# Mutating a minibinder against the ATP-dependent Clp protease proteolytic subunit

The target is the ATP-dependent Clp protease proteolytic subunit.

Target sequence: MAEEKFMDGKEIADITINDIITEYFNNTGEIRDLDCILEKVDFLDRTLHLGDIEEATGDVFSHLIRFWNMVDKNIPVKKRQPIKIIVNSSGGDLVSALTISDAITLSKTPVYTINTGKAYSGGLIVFICGHKRFCYPSASFLFHEGSTTTGEMDAGKFKNFATYYNSLILKMKNYLIKNTNVTEEIYKEKSRDDWWVFSEEGIELGFVDKILKEFI

Starting minibinder: DDFFDFFFRFMTRGLDDTPQGREFNRRLRELRRSDVYRRVFDPDGSFNSEGVLRFFRAVKEILLEVFRRALQ

Structure prediction before any mutation:
Amino acid sequence: MAEEKFMDGKEIADITINDIITEYFNNTGEIRDLDCILEKVDFLDRTLHLGDIEEATGDVFSHLIRFWNMVDKNIPVKKRQPIKIIVNSSGGDLVSALTISDAITLSKTPVYTINTGKAYSGGLIVFICGHKRFCYPSASFLFHEGSTTTGEMDAGKFKNFATYYNSLILKMKNYLIKNTNVTEEIYKEKSRDDWWVFSEEGIELGFVDKILKEFI
Amino acid sequence: DDFFDFFFRFMTRGLDDTPQGREFNRRLRELRRSDVYRRVFDPDGSFNSEGVLRFFRAVKEILLEVFRRALQ
């Protein structure tokens, strides 16, 4: 027989999201239902969470960004509620990352990106497309050109794939240079290997606009 | 509408296991039949900005109220 599971019985009149999280963790230990509730509340507040970037992630994020732009079409941009993307990402599928980056770039509705821990690889590219960019004090950034593997293929197919893959890397590089203080010279120097950056250097490099001192 | 069919599935997903979640799902179905939801759309079928924002606020209020009572 399945055991019924409940949120704690505490009174929640005027309860904020933070109150729900604190009370739930302190009293139930059952994390699945809390994740569902938080996900739904965040969605209603136009808040998305970017973790690992999978092939489908780009479709989901671009549809949602487009939806909120459609809702806002008759609202002056300065009065629109921003879309917030919480980034804590090791990266993933490059095409999907570029899809999200393009959707943010095309958005008239403001998109804020907030690095709460990791903005790595494709996650960094998405993050720096934010119209305003914030990070937690201990958050870090990683740039690298990434890597790929191929199955067996003939020489002609391999050449075409290599050209395609280099074009994807160029699109990532172009976003980095366009949206940050990274120059061609800095890119050439740093792109040889993994480039780890913490929040303070991230400000200097133009990856992020503000290190948070309080929640937003 | 295809987006709102997705929205209602998303909002009800994962909450059927508890009385509070079933209560939320019931109230969400009532809201879908209400004037608040009908005002999401302009007469031409496009999204009404104020209507959508008001509808999302109503959904959030129901969600928080249901969990407020569950914590009593």

Every structure and binding outcome here is a computational prediction, and none has been measured.

## Trial 1: p.Phe6Trp

Phe6, in the binder's first helix, has no stable contact with the target. Replacing it with tryptophan is computed to be favorable, and this variant becomes the reference, the design that subsequent mutations build on. Trp6 rests against target Phe43, probably because the larger ring spans a gap that phenylalanine leaves in this pose.

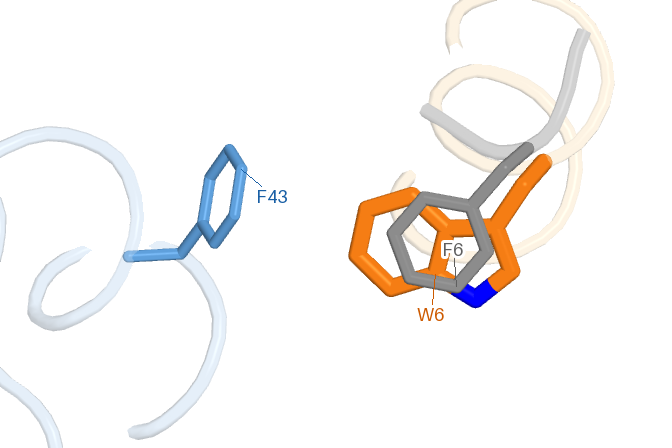
The p.Phe6Trp mutation beside target Phe43, with the old side chain in gray, the new one in orange and the target in blue. These views use one predicted model apiece and draw its polar contacts as dashes; the description keeps to bonds found in a majority of the models.

## Trial 2: p.Phe4Ile/p.Met11Glu/p.Asp17Tyr/p.Ser49Tyr

Binder Phe4 and Met11 touch target Phe67 and Lys40, respectively, and loop residue Asp17 forms a salt bridge with target Arg32. Ser49, in the binder's fourth helix, meets target Ile75 and hydrogen bonds to the Val71 backbone.

Changing all four is expected to reduce affinity sharply, so the reference stays. The variant cannot be placed reliably on the target, which leaves the cause unresolved.

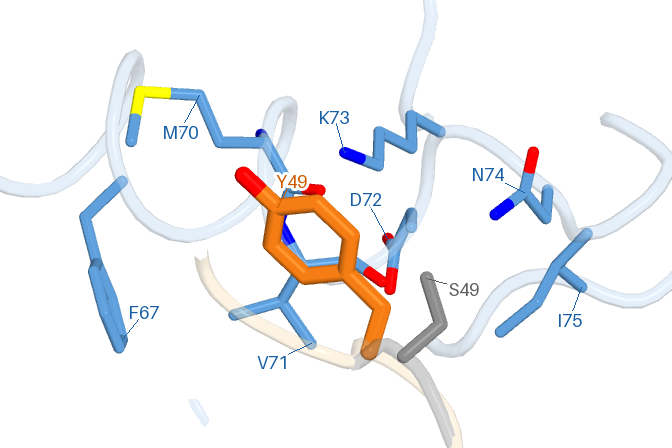
The p.Ser49Tyr mutation, overlaid on the reference pose near target Val71, Lys73 and Ile75.

## Trial 3: p.Trp6Asn/p.Phe7Trp/p.Met11Glu

These mutations all fall in the binder's first helix, where Trp6 touches target Phe43, Phe7 covers Phe43 and Leu44, and Met11 lies against Lys40. The variant is far inferior by the score and is dropped.

Glu11 gains a salt bridge to target Lys40, but the binder shifts, Asn6 makes no lasting contact, and binder Phe10 loses both Lys40 and Phe43. A new charge pair apparently cannot make up for so much lost packing.

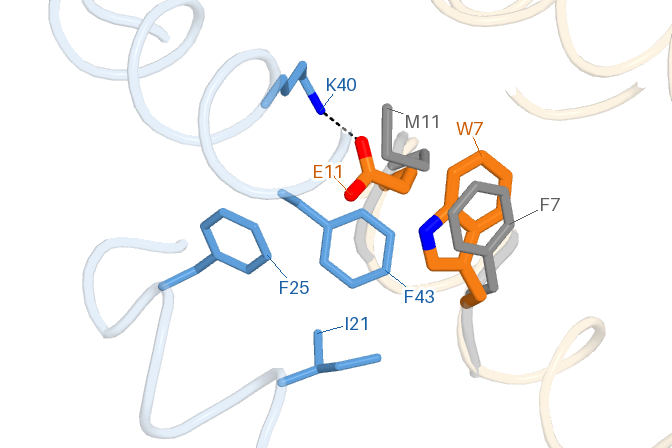
The p.Phe7Trp/p.Met11Glu mutations near target Lys40 and Phe43, with the old binder overlaid on the new pose.

## Trial 4: p.Phe3Tyr/p.Arg13Gln/p.Lys60Tyr

In the binder's loops, Phe3 touches target His63 and Phe67, while Arg13 pairs with target Glu39. Lys60, in the fourth helix, lies on target Leu44 and pairs with Asp45. The three substitutions are computed to be unfavorable and are not kept.

In a shifted pose, Tyr3 meets target Phe67 and Met70, Gln13 retains a backbone hydrogen bond to Lys40, and Tyr60 still touches Leu44. Both salt bridges are gone, which may contribute.

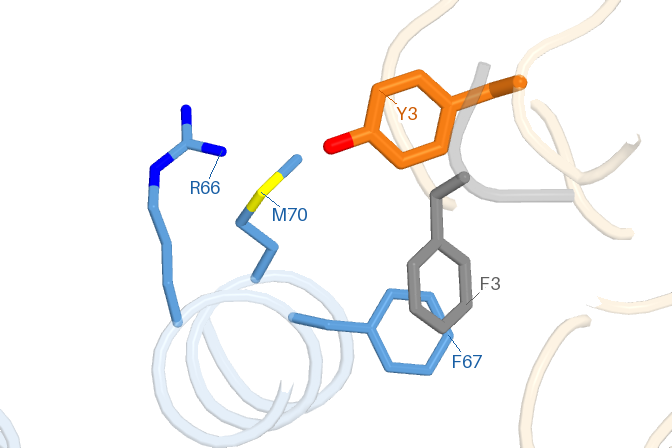
The p.Phe3Tyr mutation near target Arg66, Phe67 and Met70, shown in the new pose.

## Trial 5: p.Phe47Tyr/p.Leu53Phe/p.Leu63Met

Binder loop residue Phe47 sits against target Phe67 and Met70. In the fourth helix, Leu53 touches target Val71 and Leu63 touches Lys40. Mutating them is expected to leave affinity about the same, and the reference stands.

Tyr47 keeps the same partners, Phe53 reaches target Ile75, and Met63 only grazes the surface. The binder moves and loses its Lys60 salt bridge, so that bridge seems dispensable when packing is gained elsewhere.

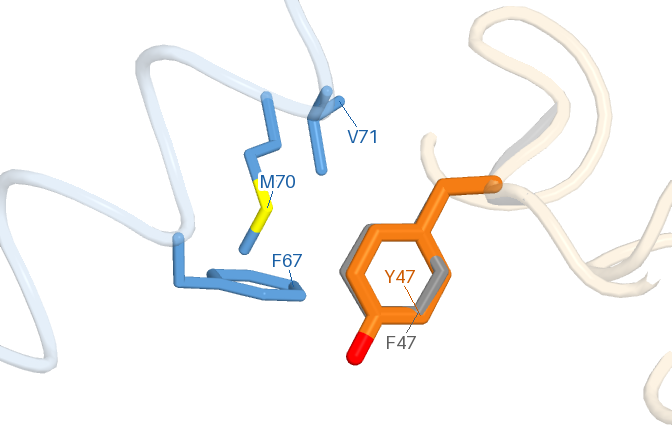
The p.Phe47Tyr mutation beside target Phe67, Met70 and Val71, shown in the new pose.

## Trial 6: p.Phe56Leu

Phe56, in the binder's fourth helix, contacts target Leu44 and Phe67. Shrinking it to leucine is computed to be roughly neutral, and phenylalanine stays.

Leu56 only brushes Leu44, but the binder resettles, bringing its Met11 onto target Leu44 and its Val52 onto target Phe67. These neighbors may compensate for the missing ring.

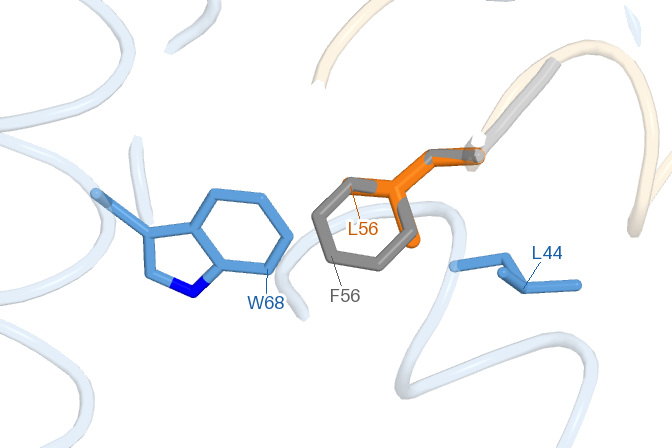
The p.Phe56Leu mutation near target Leu44 and Trp68, shown in the new pose.

## Trial 7: p.Leu15Gln/p.Asp17Thr/p.Lys60Val

Binder loop residue Leu15 leans on target Lys40, while Asp17 and Lys60 form salt bridges with target Arg32 and Asp45. Replacing the three is computed to be strongly unfavorable, and the set is discarded.

Gln15 still touches Lys40, Thr17 hydrogen bonds to target Asp33, and Val60 contacts Leu44. However, both bridges disappear, and a shift pulls binder Phe7 and Phe56 off Leu44. The combined loss of charge pairing and packing is a plausible cause.

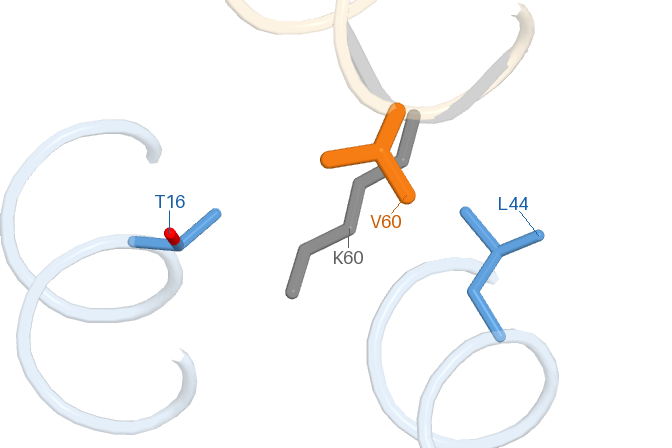
The p.Lys60Val mutation near target Thr16 and Leu44, shown in the new pose.

## Trial 8: p.Val59Phe

Val59 projects from the binder's fourth helix onto target Leu44. With phenylalanine here, the design is far inferior by the score, so valine remains.

No dependable pose emerges, but this time a single mutation is responsible. The likeliest explanation is that a space suited to valine cannot hold an aromatic ring.

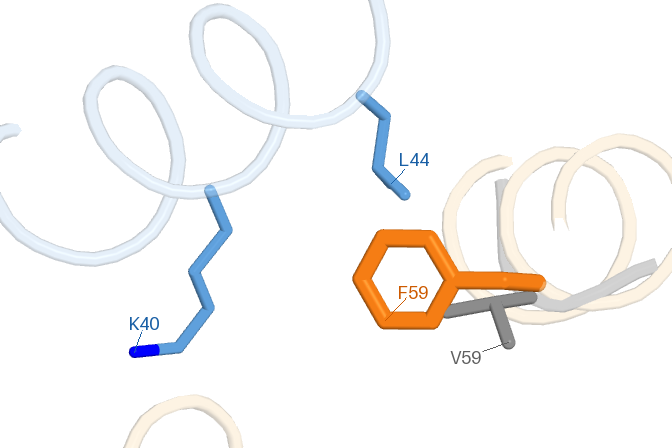
The p.Val59Phe mutation, overlaid on the reference pose near target Lys40 and Leu44.

## Trial 9: p.Asp17Ser/p.Thr18Ser/p.Arg29Glu/p.Ile62Leu

Of these binder residues, only Asp17 has a consistent partner, target Arg32. Thr18 follows it in the loop, Arg29 is in the second helix and Ile62 is in the fourth. Together the mutations are expected to enhance affinity, and all four enter the reference.

Ser17 gives up the salt bridge, while Ser18 gains a hydrogen bond to target Asp33. A hydroxyl suits that carboxylate and may explain the gain, although Glu29 and Leu62 could act indirectly without steadily touching the target.

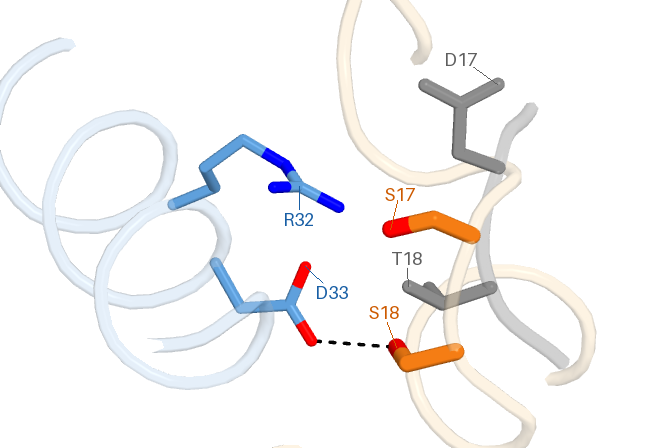
The p.Asp17Ser/p.Thr18Ser mutations beside target Arg32 and Asp33.

## Trial 10: p.Phe47Ile/p.Phe56Leu/p.Leu63Gln/p.Leu71Tyr

Binder Phe47 and Phe56 both touch target Phe67, with Phe56 also covering Leu44. Further along the fourth helix, Leu63 now meets target Ile37, and Leu71 has no regular partner. The mutated design is inferior by the score and is set aside.

As the pose shifts, Tyr71 finds target Leu34 and Gln63 moves to Val41, but neither Ile47 nor Leu56 holds target Phe67. Since p.Phe56Leu alone is about neutral in trial 6, the cost may come from removing both rings or making position 63 polar.

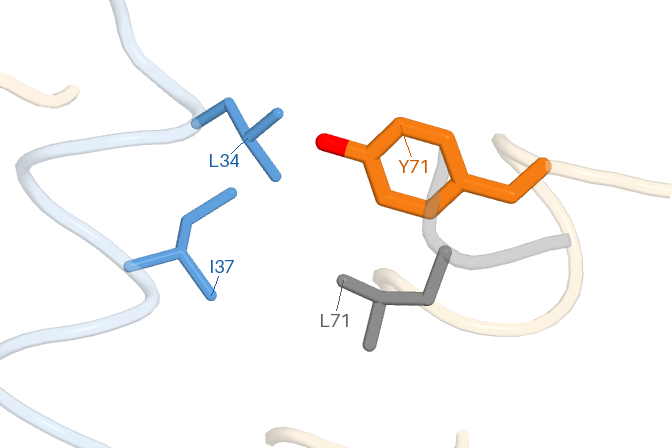
The p.Leu71Tyr mutation near target Leu34 and Ile37, shown in the new pose.

## Trial 11: p.Met11Pro/p.Leu15Ile/p.Phe47Leu/p.Phe67Val

Binder Met11 and Leu15 both contact target Lys40, and Met11 also reaches Leu44. Phe47 touches target Phe67, while the binder's own Phe67 lies on target Asp33 and Ile37. This combination is expected to reduce affinity greatly and is not carried forward.

In the altered pose, Ile15 and Val67 touch target Ile37, Leu47 makes only glancing contact, and binder positions 10 and 11 lose packing around Lys40, Phe43 and Leu44. Proline lacks the backbone NH that helices use for hydrogen bonding, so it may distort the first helix.

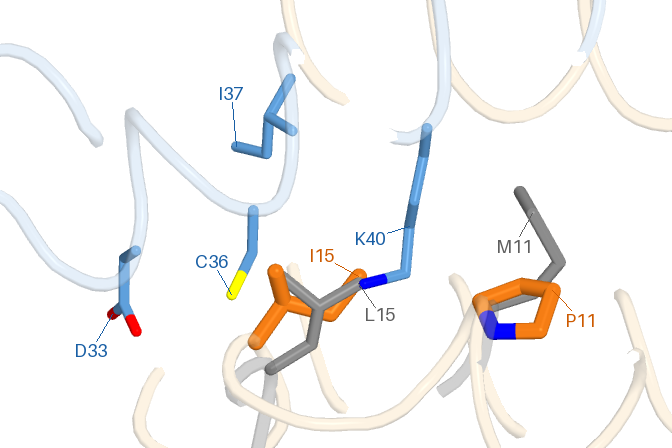
The p.Met11Pro/p.Leu15Ile mutations near target Ile37 and Lys40, shown in the new pose.

## Trial 12: p.Phe3His/p.Phe10Tyr/p.Arg13Ser

Binder Phe3 touches target Phe67, and Phe10 in the first helix spans target Glu39, Lys40 and Phe43. Arg13 now makes only a backbone hydrogen bond to Lys40. The triple mutant is superior by the score and becomes the reference.

Tyr10 and Ser13 preserve the backbone bonds to Lys40, while His3 has no stable contact. The pose adjusts so that binder Trp6 gains target Leu64 and Phe67, and Phe47 gains Val71. The benefit may lie in this broader packing, though no single mutation can be credited.

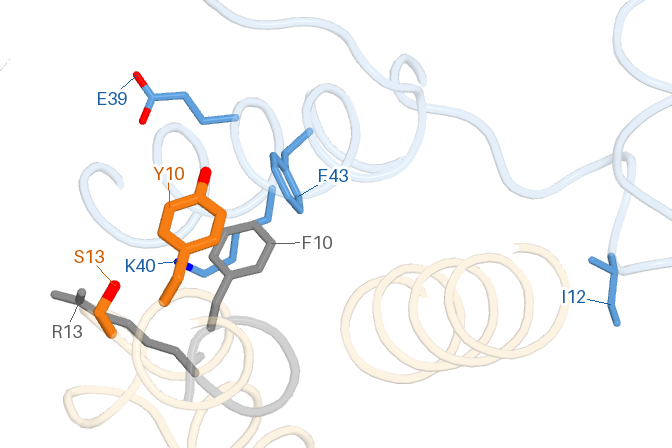
The p.Phe10Tyr/p.Arg13Ser mutations near target Glu39, Lys40 and Phe43.

## Trial 13: p.Ser18Ala/p.Glu61Gln/p.Leu63Asn

Binder Ser18 hydrogen bonds to target Asp33, Leu63 rests on target Ile37, and Glu61 in the fourth helix has no steady partner. Their replacement is computed to be unfavorable, leaving the reference unchanged.

Ala18 lacks the hydroxyl and just skims Asp33, Asn63 moves to target Val41, and binder Leu15 loses Lys40. Either the missing hydrogen bond or a polar amide on a hydrophobic surface could account for the decline.

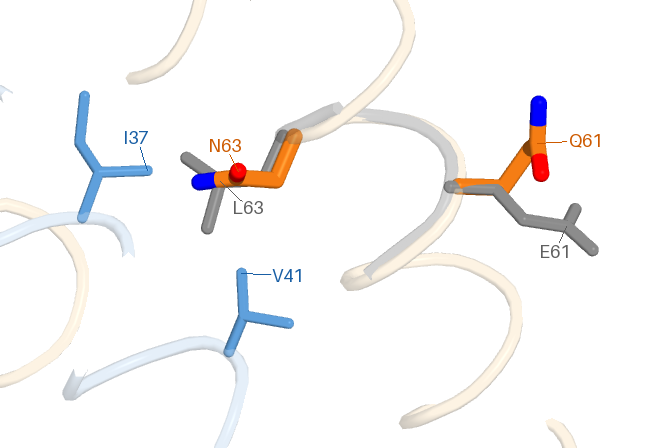
The p.Glu61Gln/p.Leu63Asn mutations with target Ile37 and Val41, shown in the new pose.

## Trial 14: p.Tyr10Pro/p.Val52Leu/p.Phe56Tyr/p.Leu64Pro

Binder Tyr10 contacts target Lys40 and Phe43. In the fourth helix, Val52 touches target Val71, Phe56 nestles among Phe43, Leu44, Phe67 and Trp68, and Leu64 brushes Val41. The four mutations are computed to be highly unfavorable, and none is kept.

There is no trustworthy pose to interpret. Prolines in two interface helices are natural suspects, but added bulk at binder positions 52 and 56 could also matter.

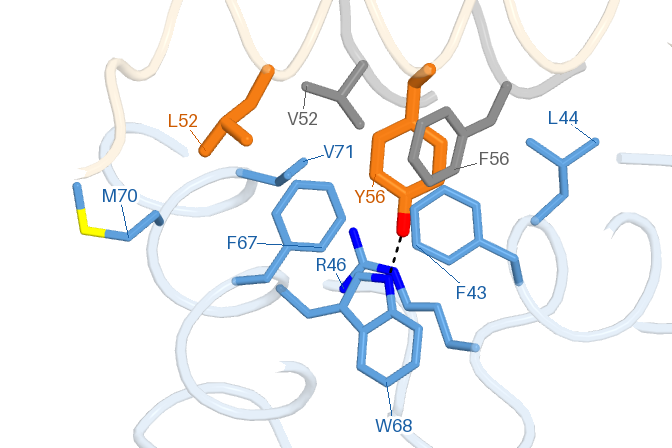
The p.Val52Leu/p.Phe56Tyr mutations with target Phe43, Leu44, Phe67, Trp68 and Val71.

## Trial 15: p.Asp1Ser/p.Tyr10Phe/p.Gln20Glu

Asp1 at the binder's tip and Gln20 in its second helix make no lasting contacts, while Tyr10 lies against target Lys40 and Phe43. The variant is comparable by the score, so the reference is retained.

Phe10 reproduces the tyrosine's contacts, suggesting that the ring matters more than the hydroxyl. Glu20 comes near the similarly charged target Glu30 without an evident net penalty.

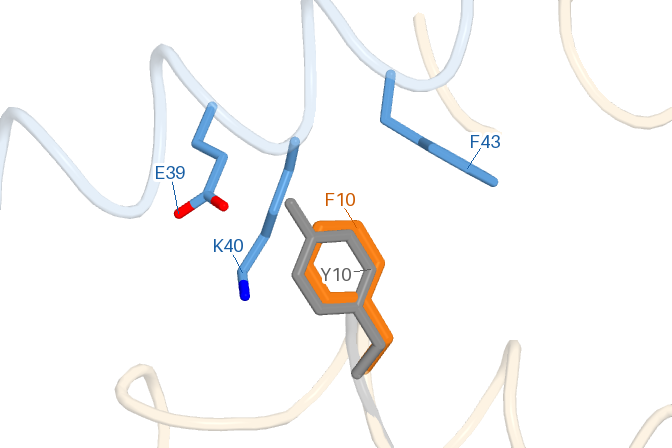
The p.Tyr10Phe mutation beside target Glu39, Lys40 and Phe43.

## Trial 16: p.Trp6Phe/p.Tyr10Phe/p.Ala70Val

Binder Trp6 now touches target Phe43, His63, Leu64 and Phe67, and hydrogen bonds to His63. Tyr10 sits on target Lys40 and Phe43, and Ala70 in the fourth helix has no stable contact. These mutations are expected to reduce affinity and are not adopted.

Phe6 keeps the packing partners but loses the hydrogen bond, while Phe10 adds target Phe25 and Val70 reaches Leu34 and Ile37. Given trials 1 and 15, losing tryptophan's larger ring and NH donor is the most plausible cause.

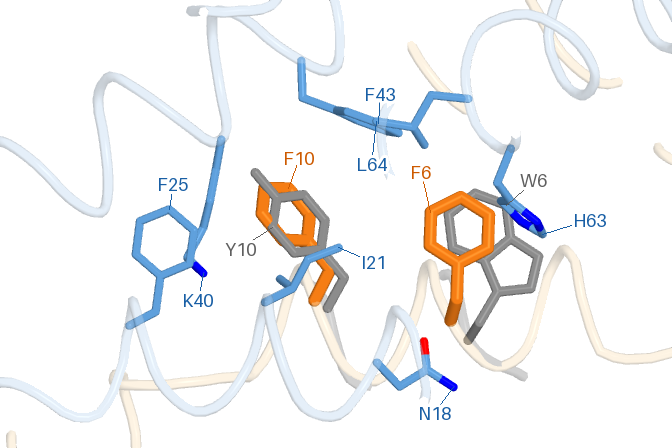
The p.Trp6Phe/p.Tyr10Phe mutations near target Phe25, Lys40, Phe43, His63 and Leu64, shown in the new pose.

## The final design

The best design is the reference from trial 12, which is far superior to the start by the score and has a confidently predicted interface. It carries p.Phe3His/p.Phe6Trp/p.Phe10Tyr/p.Arg13Ser/p.Asp17Ser/p.Thr18Ser/p.Arg29Glu/p.Ile62Leu.

Final sequence: DDHFDWFFRYMTSGLDSSPQGREFNRRLEELRRSDVYRRVFDPDGSFNSEGVLRFFRAVKELLLEVFRRALQ

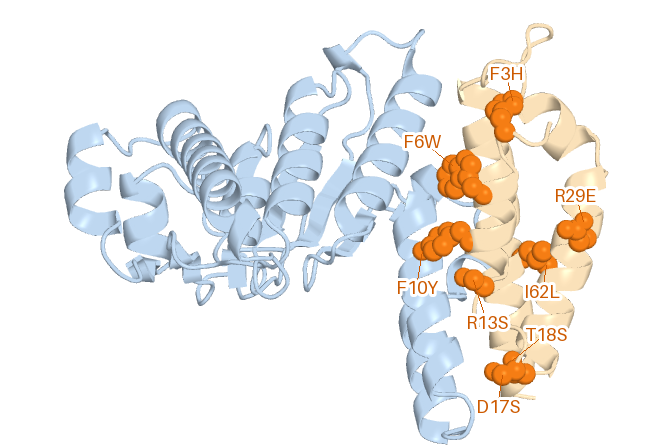
The final complex, with the target in pale blue, the binder in pale orange and side chains that differ from the start as orange spheres.

## What this target wants from a binder

The predictions favor hydrophobic coverage of target Phe43, Leu44, Phe67 and Val71. In the binder's first helix, that means tryptophan at position 6, the only gain traced to a single mutation, alongside Phe7, tyrosine or phenylalanine at 10, and Met11. Binder Phe4, Phe47, Val52, Phe56 and a compact Val59 complete the patch, with tyrosine at 47 or leucine at 56 apparently tolerated.

Around this patch, the favored design has backbone hydrogen bonds from positions 10 and 13 to target Lys40, a serine at 18 for target Asp33, and nonpolar residues at 63 and 67 for target Ile37. Binder Lys60, which pairs with target Asp45, looks worth keeping, though it is never tested alone.

The predictions most clearly disfavor phenylalanine at binder position 59. On the less direct evidence of combined mutations, they also argue against prolines in the interface helices, glutamate at 11, polar amides at 6 or 63, and removing the rings at 47 and 56 together.